Scientist: The target is an RNA-binding protein from Methanobrevibacter: MIHNIRYRIFVYENEDETVIIDSLCNILPTAKPDKEIAEGLTGNPITIISGKITKKRESKDFVAKLLASEDLDKDKFSKDLDKKMDKNGNLFLRLSKEAALEEKLKIVDSGDSIHLKIKIAAFPAKKEIAIPIAKELFEC

The starting minibinder is: MISAESLRRILRNPRKVRRLIRRLKRVRRSRRPLTKQQRKNITFGIRFLESVLRSGGGSDEDDNDGEYAWALEYFIAISANLLALVRQQ

Predicted starting complex, target first:
Amino acid sequence: MIHNIRYRIFVYENEDETVIIDSLCNILPTAKPDKEIAEGLTGNPITIISGKITKKRESKDFVAKLLASEDLDKDKFSKDLDKKMDKNGNLFLRLSKEAALEEKLKIVDSGDSIHLKIKIAAFPAKKEIAIPIAKELFEC
Amino acid sequence: MISAESLRRILRNPRKVRRLIRRLKRVRRSRRPLTKQQRKNITFGIRFLESVLRSGGGSDEDDNDGEYAWALEYFIAISANLLALVRQQ
């Protein structure tokens, strides 16, 4: 039910890149991220960690972990699905970096986070087709 | 030097967004040698800024939109590079 999971994480000057990659791997264990260095607005470097997971088993494991999370508000998640889905059937989630270090999946709506872009397996790849698939996938 | 918050304020002003698009397009059209990454960043920047104009983006509601946040944080991260290219015209 998921084609891929794309991720982006921004590592700022005061953060430890190794710690951030550990948090990513706690959530997506097979992640092999690309790194890009940007200068940043203050002149301090920002490391952009990004990549894509395509393995069906890992996507299933991620969904199972999210559904088992004690921090998941299923009613809010269900209500927010339409707002978090783009026209091409990508579901956008943001996860707490700090919670991920403790192997917890906590959805956040603002602030510094692990950005996920989850391509729902809709055929054709349209929002109206993807929403009912995502509702079934996440038991909404 | 421009802050992330000042950049967000620019994104809420359509006149400034259109001006930045025009300046980036001018850099892209110039005879100036650009790296592959610089061209990719310019193309992303133009597309992102145009999407802001189409959606009426940059509002407080958009800060919580996951799709917007995905693109915005990347744009902020590369914006110093983009602004440097624009200043060198």
């Amino acid at each position: 039910m998921i084609h891929n999971i794309r991720y982006r994480i921004f590592v700022y000057e005061n953060e430890d890149e190794t710690v951030i990659i550990d948090s990513l791997c706690n959530i997506l264990p097979t992640a092999k991220p690309d790194k890009e260095i940007a200068e940043g607005l203050t002149g301090n470097p920002i490391t952009i960690i990004s990549g894509k997971i395509t393995k069906k088993r890992e996507s299933k494991d991620f969904v199972a972990k999210l559904l088992a999370s004690e921090d998941l508000d299923k009613d809010k998640f269900s209500k927010d699905l339409d707002k978090k889905m783009d026209k091409n059937g990508n579901l956008f989630l943001r996860l707490s970096k700090e919670a991920a270090l403790e192997e917890k999946l906590k959805i956040v709506d603002s602030g510094d986070s692990i950005h996920l872009k989850i391509k729902i397996a809709a055929f054709p790849a349209k929002k109206e087709i993807a929403i009912p698939i995502a509702k079934e996938l996440f038991e909404c | 030097m421009i802050s992330a918050e000042s950049l967000r304020r620019i994104l809420r002003n359509p006149r400034k967004v259109r001006r930045l698009i025009r300046r980036l397009k001018r850099v892209r059209r110039s005879r100036r040698p650009l790296t592959k990454q610089q061209r990719k960043n310019i193309t992303f920047g133009i597309r992102f800024l145009e999407s802001v104009l189409r959606s009426g983006g940059g509002s407080d509601e958009d800060d919580n939109d996951g799709e917007y946040a995905w693109a915005l944080e990347y744009f902020i991260a590369i914006s110093a590079n983009l602004l440097a290219l624009v200043r060198q015209q």

Where do they meet?

Colleague: Mainly where binder helix 5 lies across the target's strands, around R8, F10, I48 and F92, reaching the loops that carry L41 and D86. All structures and binding effects here are computed, not measured.

Scientist: The first trial mutates the binder with A77->P + A80->V. What happens?

Colleague: The calculation strongly disfavors it. In helix 5, A77 rests on the target's F10 and I48, and A80 on its E39. The variant has no reliable docked position. Proline and valine both suit helices poorly, so either could be responsible.

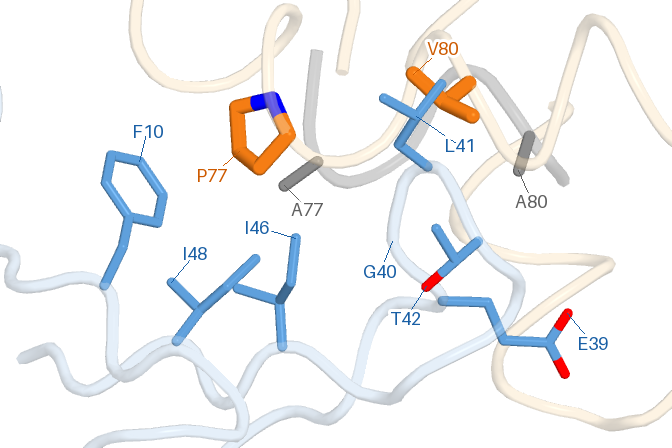
A77->P + A80->V near target F10, E39 and I48, with old side chains gray, new ones orange and target residues blue. These views use one predicted model apiece and draw its polar contacts as dashes; some don't hold up in repeat predictions, and the text doesn't count them.

Scientist: What about Y74->W + I78->E?

Colleague: Predicted affinity is far lower. Y74 packs against target R8, F10 and I48 and hydrogen-bonds to E36, which I78 grazes. No dependable complex emerges. Tryptophan lacks the hydroxyl, and glutamate may repel E36.

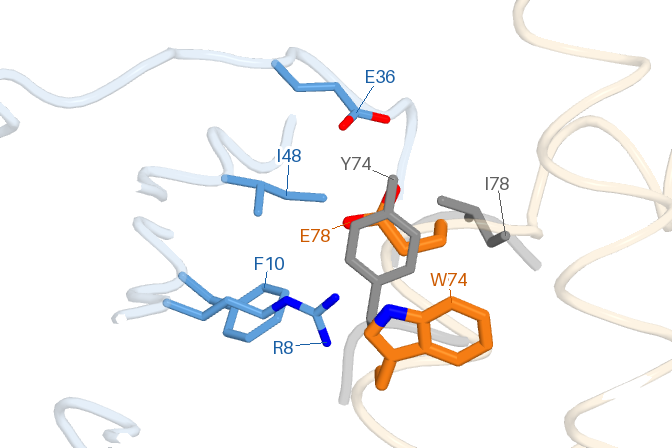
Y74->W + I78->E, overlaid on the earlier pose, near target R8, F10, E36 and I48.

Scientist: And A77->G alone?

Colleague: It is predicted to diminish binding sharply, and the docking becomes uncertain. Glycine removes the methyl group facing target F10 and I48, and probably loosens the helix too.

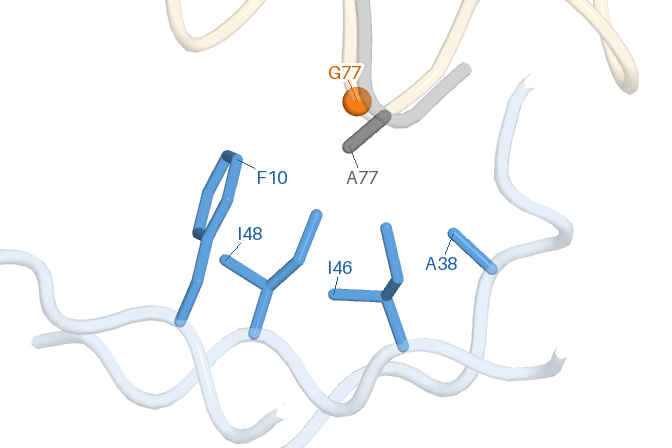
A77->G near target F10 and I48.

Scientist: How does Y74->I + I76->Y fare?

Colleague: It is heavily disfavored by the calculation, with no trustworthy pose. Isoleucine cannot make Y74's hydrogen bond to target E36, while tyrosine adds bulk where I76 meets target L41. Their effects can't be separated here.

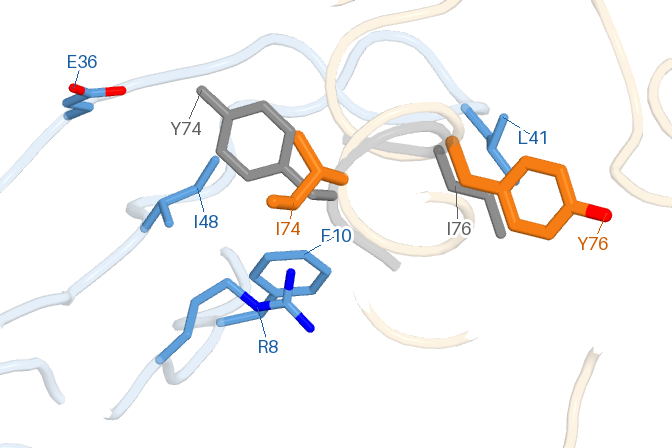
Y74->I + I76->Y near target R8, F10, E36, L41 and I48.

Scientist: What does A77->S do?

Colleague: Predicted affinity is essentially unchanged, so the starting design stays. Serine loses target I48 but still touches F10. Given the glycine result, a small side chain seems enough here, provided there is one.

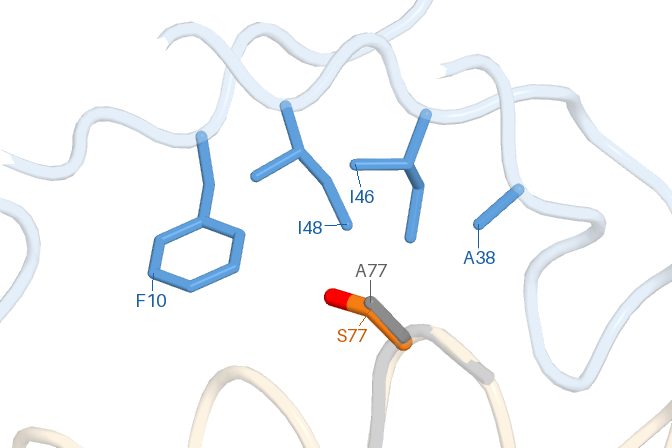
A77->S near target F10 and I48.

Scientist: Next is E67->Q, also in helix 5.

Colleague: That is predicted to boost binding greatly, and it becomes the current lead. E67 puts a negative charge beside the target's D86. Glutamine keeps the packing on target F92 without that charge, probably relieving repulsion. Binder A80 also gains contact with target L41.

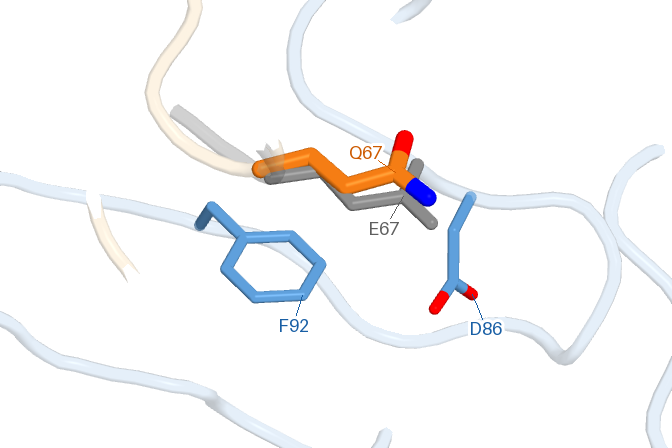
E67->Q near target D86 and F92.

Scientist: What follows from L7->Q + N81->D?

Colleague: Predicted affinity falls far below the current lead's. In helix 1, Q7 presses on target L41, which leucine only brushed. In helix 5, D81 brings a like charge near target E39, a plausible cost. Binder E73 also loses its hydrogen bond to target Y12, and A80 leaves L41.

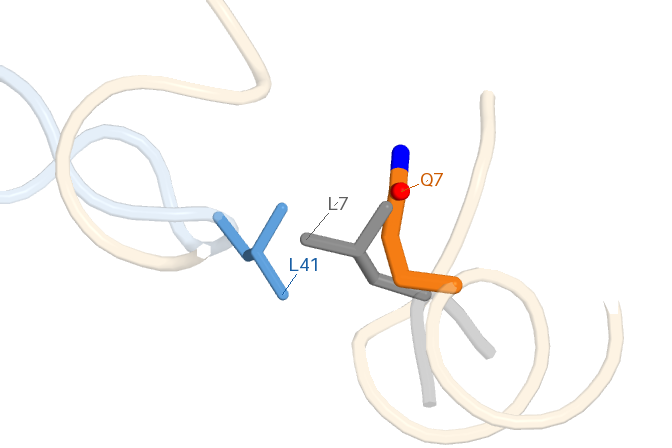
L7->Q near target L41.

Scientist: And G66->P + A84->S?

Colleague: The calculation favors the pair, making it the current lead. G66 hardly reaches target F92 and R94, whereas proline packs on both and on K84. Early in a helix, its rigid ring is often tolerated. Binder residue 84 has no lasting contact either way, so proline is the likelier contributor, though it isn't tested alone.

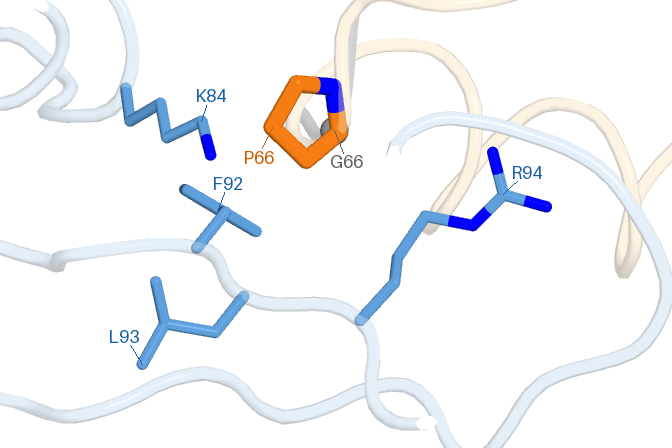
G66->P near target K84, F92 and R94.

Scientist: What about S3->T + L34->K, both in loops?

Colleague: The calculation is indifferent, and neither is kept. Binder residue 3 just skims target L41 before and after, and residue 34 makes no steady contact.

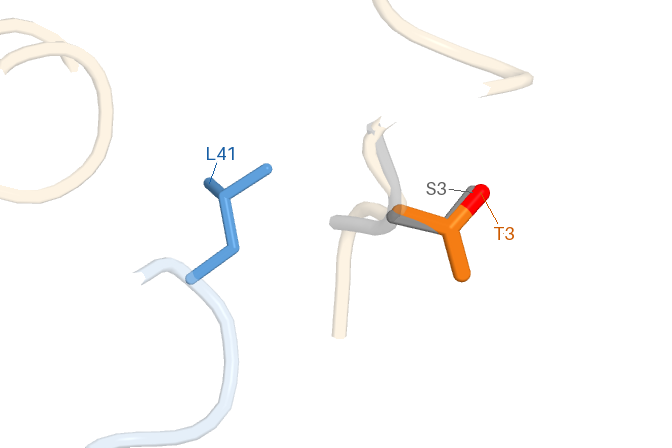
S3->T near target L41.

Scientist: How about A80->G + N81->T?

Colleague: Predicted binding holds level, so the current lead stays. G80 trades side-chain packing for backbone hydrogen bonds with target E39 and G40, and T81 newly bonds to E39's backbone. Binder helix 3 reaches target E36, but P66 and A69 lose target R94. Gains and losses may cancel.

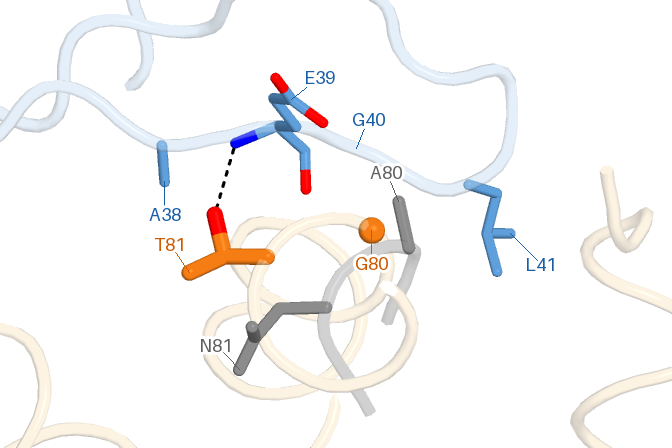
A80->G + N81->T near target E39, G40 and L41.

Scientist: Then D63->K + S79->A?

Colleague: Predicted affinity is higher, and this becomes the current lead. D63, in helix 4, barely meets target R94, and lysine has no stable partner. Residue 79 still only grazes target L41. Elsewhere, binder Q37 and N41 engage target E36, and P66 gains M85 while losing R94. Similar shifts brought no benefit in the previous trial, so the contacts leave the gain unexplained.

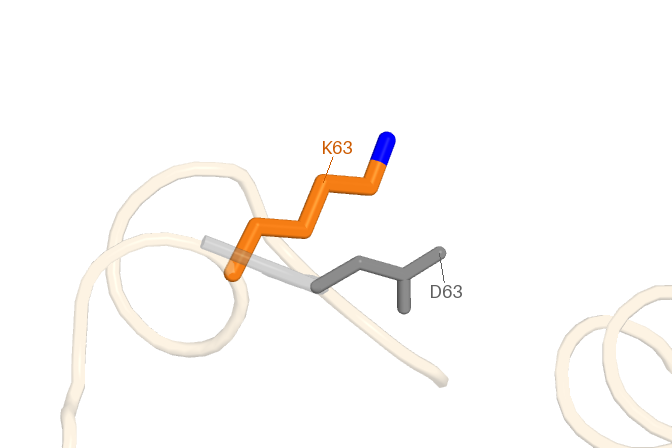
D63->K, with the old binder overlaid on the new pose and no target residue near enough to draw.

Scientist: What comes of A4->T + E73->P?

Colleague: There is little predicted change, and the pair is not adopted. In the current lead, E73 forms salt bridges with target R8 and R94 and a hydrogen bond to H115. Proline gives these up but packs on F10 and H115, while binder A69 gains a backbone bond to R94, perhaps compensating. Residue 4 remains at the fringe of target L41.

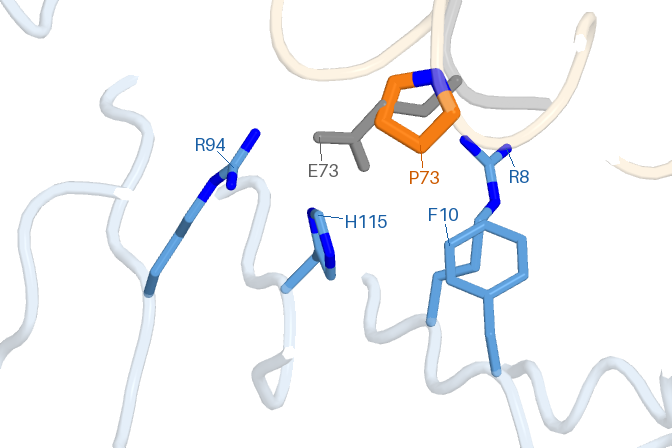
E73->P near target R8, F10, R94 and H115.

Scientist: And A77->P + I78->V?

Colleague: The pair is predicted to diminish binding. P77 keeps target F10 and adds a backbone hydrogen bond with G40, while V78, like isoleucine, only skirts target E36, A38 and I48. The contacts don't explain the drop, though proline may strain the helix.

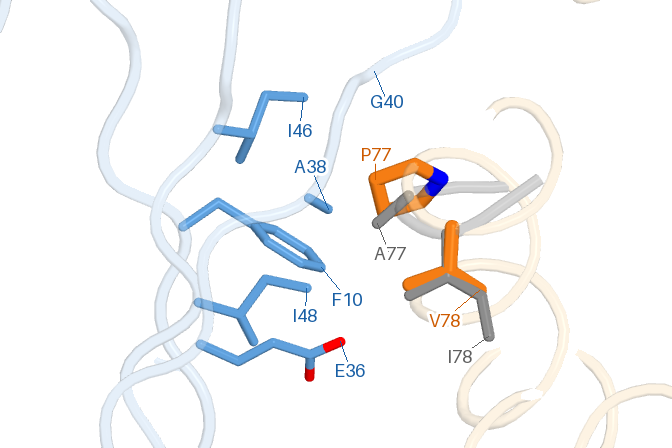
A77->P + I78->V near target F10, E36, G40 and I48.

Scientist: What does P66->M + W70->A give?

Colleague: Much lower predicted affinity, with no credible pose. P66 covers target K84, M85, D86 and F92. W70 nestles among target R6, R8, F92, H115, L116 and K117, with a backbone hydrogen bond to R8. Alanine could hardly fill that space, although methionine may share the blame.

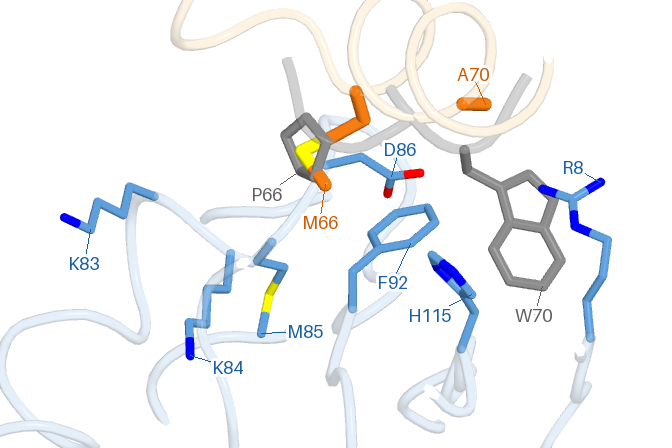
P66->M + W70->A near target R8, K84, F92 and H115.

Scientist: Now Y74->I on its own?

Colleague: It is disfavored by the calculation. Isoleucine keeps target R8 but loses I48 and both the packing and hydrogen bond with E36. Tyrosine's reach and hydroxyl appear to matter.

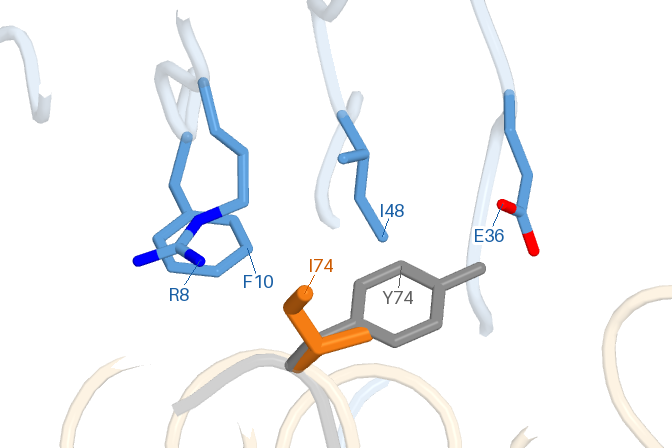
Y74->I near target R8, E36 and I48.

Scientist: How does E73->D + A80->S compare?

Colleague: Predicted affinity is about the same, leaving the current lead in place. The shorter aspartate retains target F10 and the R94 salt bridge but loses R8 and H115. S80 stays on target L41 and adds a hydrogen bond to E39, possibly offsetting that.

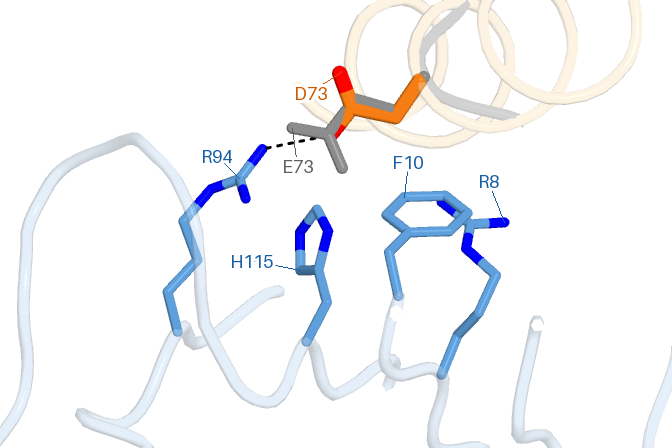
E73->D near target R8, F10, R94 and H115.

Scientist: And M1->H + Q37->N?

Colleague: The calculation sees no real difference, so neither carries forward. At the binder's tip, histidine bonds to target L41's backbone and packs on T42, which methionine barely reaches. N37 preserves glutamine's hydrogen bond to target E36, and binder K40 gains a salt bridge there, while Y74 loses its E36 packing. Extra contacts need not add up to a gain.

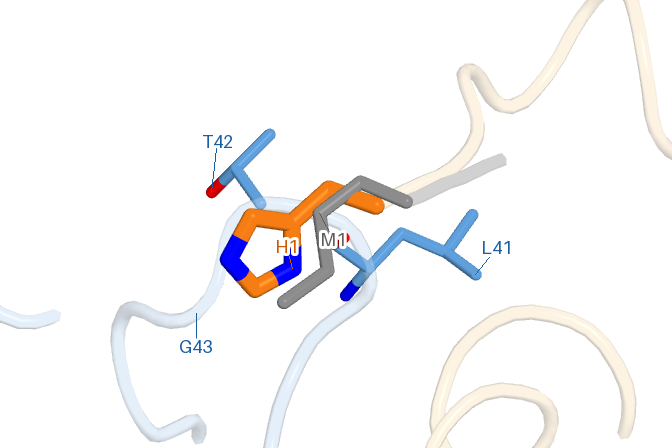
M1->H near target L41, T42 and G43.

Scientist: What about P66->I + A79->I?

Colleague: That is predicted to diminish binding substantially. I66 keeps target M85, D86 and F92 but loses K84, and I79 remains marginal to target L41. Binder Y74 and A80 lose packing on target E36 and L41, respectively. Proline's shape may matter, but neither mutation is isolated.

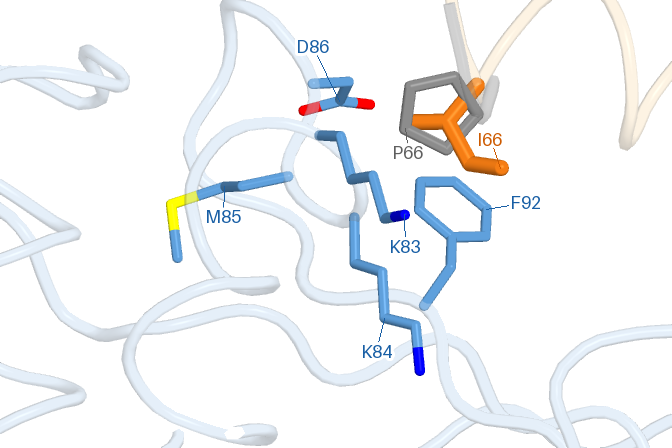
P66->I near target K84, M85, D86 and F92.

Scientist: And L7->N?

Colleague: Predicted affinity is lower. The faint contact with target L41 disappears, and binder Y74 stops packing on target E36. Both polar replacements for L7 occur in disfavored variants, so leucine may support the binder's own fold.

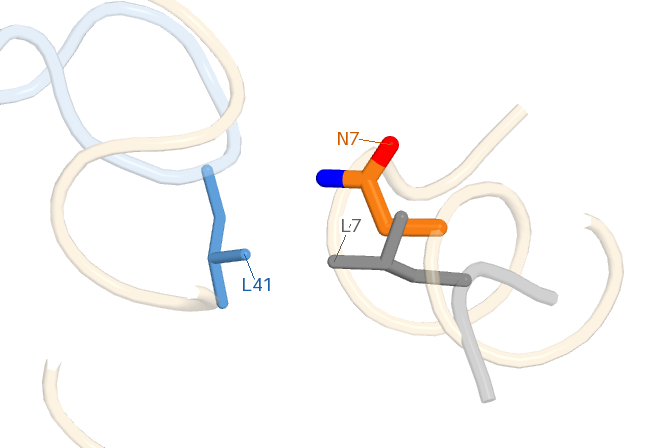
L7->N near target L41.

Scientist: Which design comes out best overall?

Colleague: The one carrying D63->K + G66->P + E67->Q + S79->A + A84->S, with a confidently modelled interface and far higher predicted affinity than the start: MISAESLRRILRNPRKVRRLIRRLKRVRRSRRPLTKQQRKNITFGIRFLESVLRSGGGSDEDKNDPQYAWALEYFIAIAANLLSLVRQQ

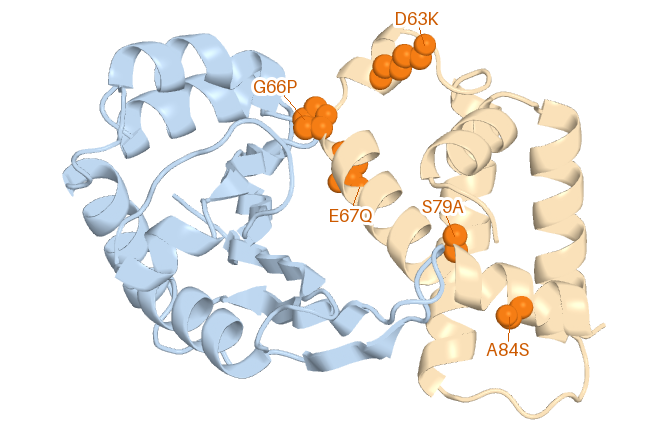
The whole final complex, with the target pale blue, the binder pale orange and side chains that differ from the start as orange spheres.

Scientist: So what does this target want from a binder?

Colleague: The predictions favor a helix laid across its strands. The clearest gain comes from neutral glutamine at binder position 67, beside target D86 and finally hydrogen-bonded to K117. They also favor tyrosine at 74, reaching target E36 and I48, and alanine or serine at 77, against F10. Proline at 66 and tryptophan at 70, both on target F92, look worth keeping, though that evidence comes from paired mutations. Positions 73 and 80 are more forgiving.

The predictions argue against glycine at 77, probably proline there too, and polar replacements for binder L7. They also discourage acid facing target D86, and possibly new acidic side chains at binder 78 and 81, near target E36 and E39.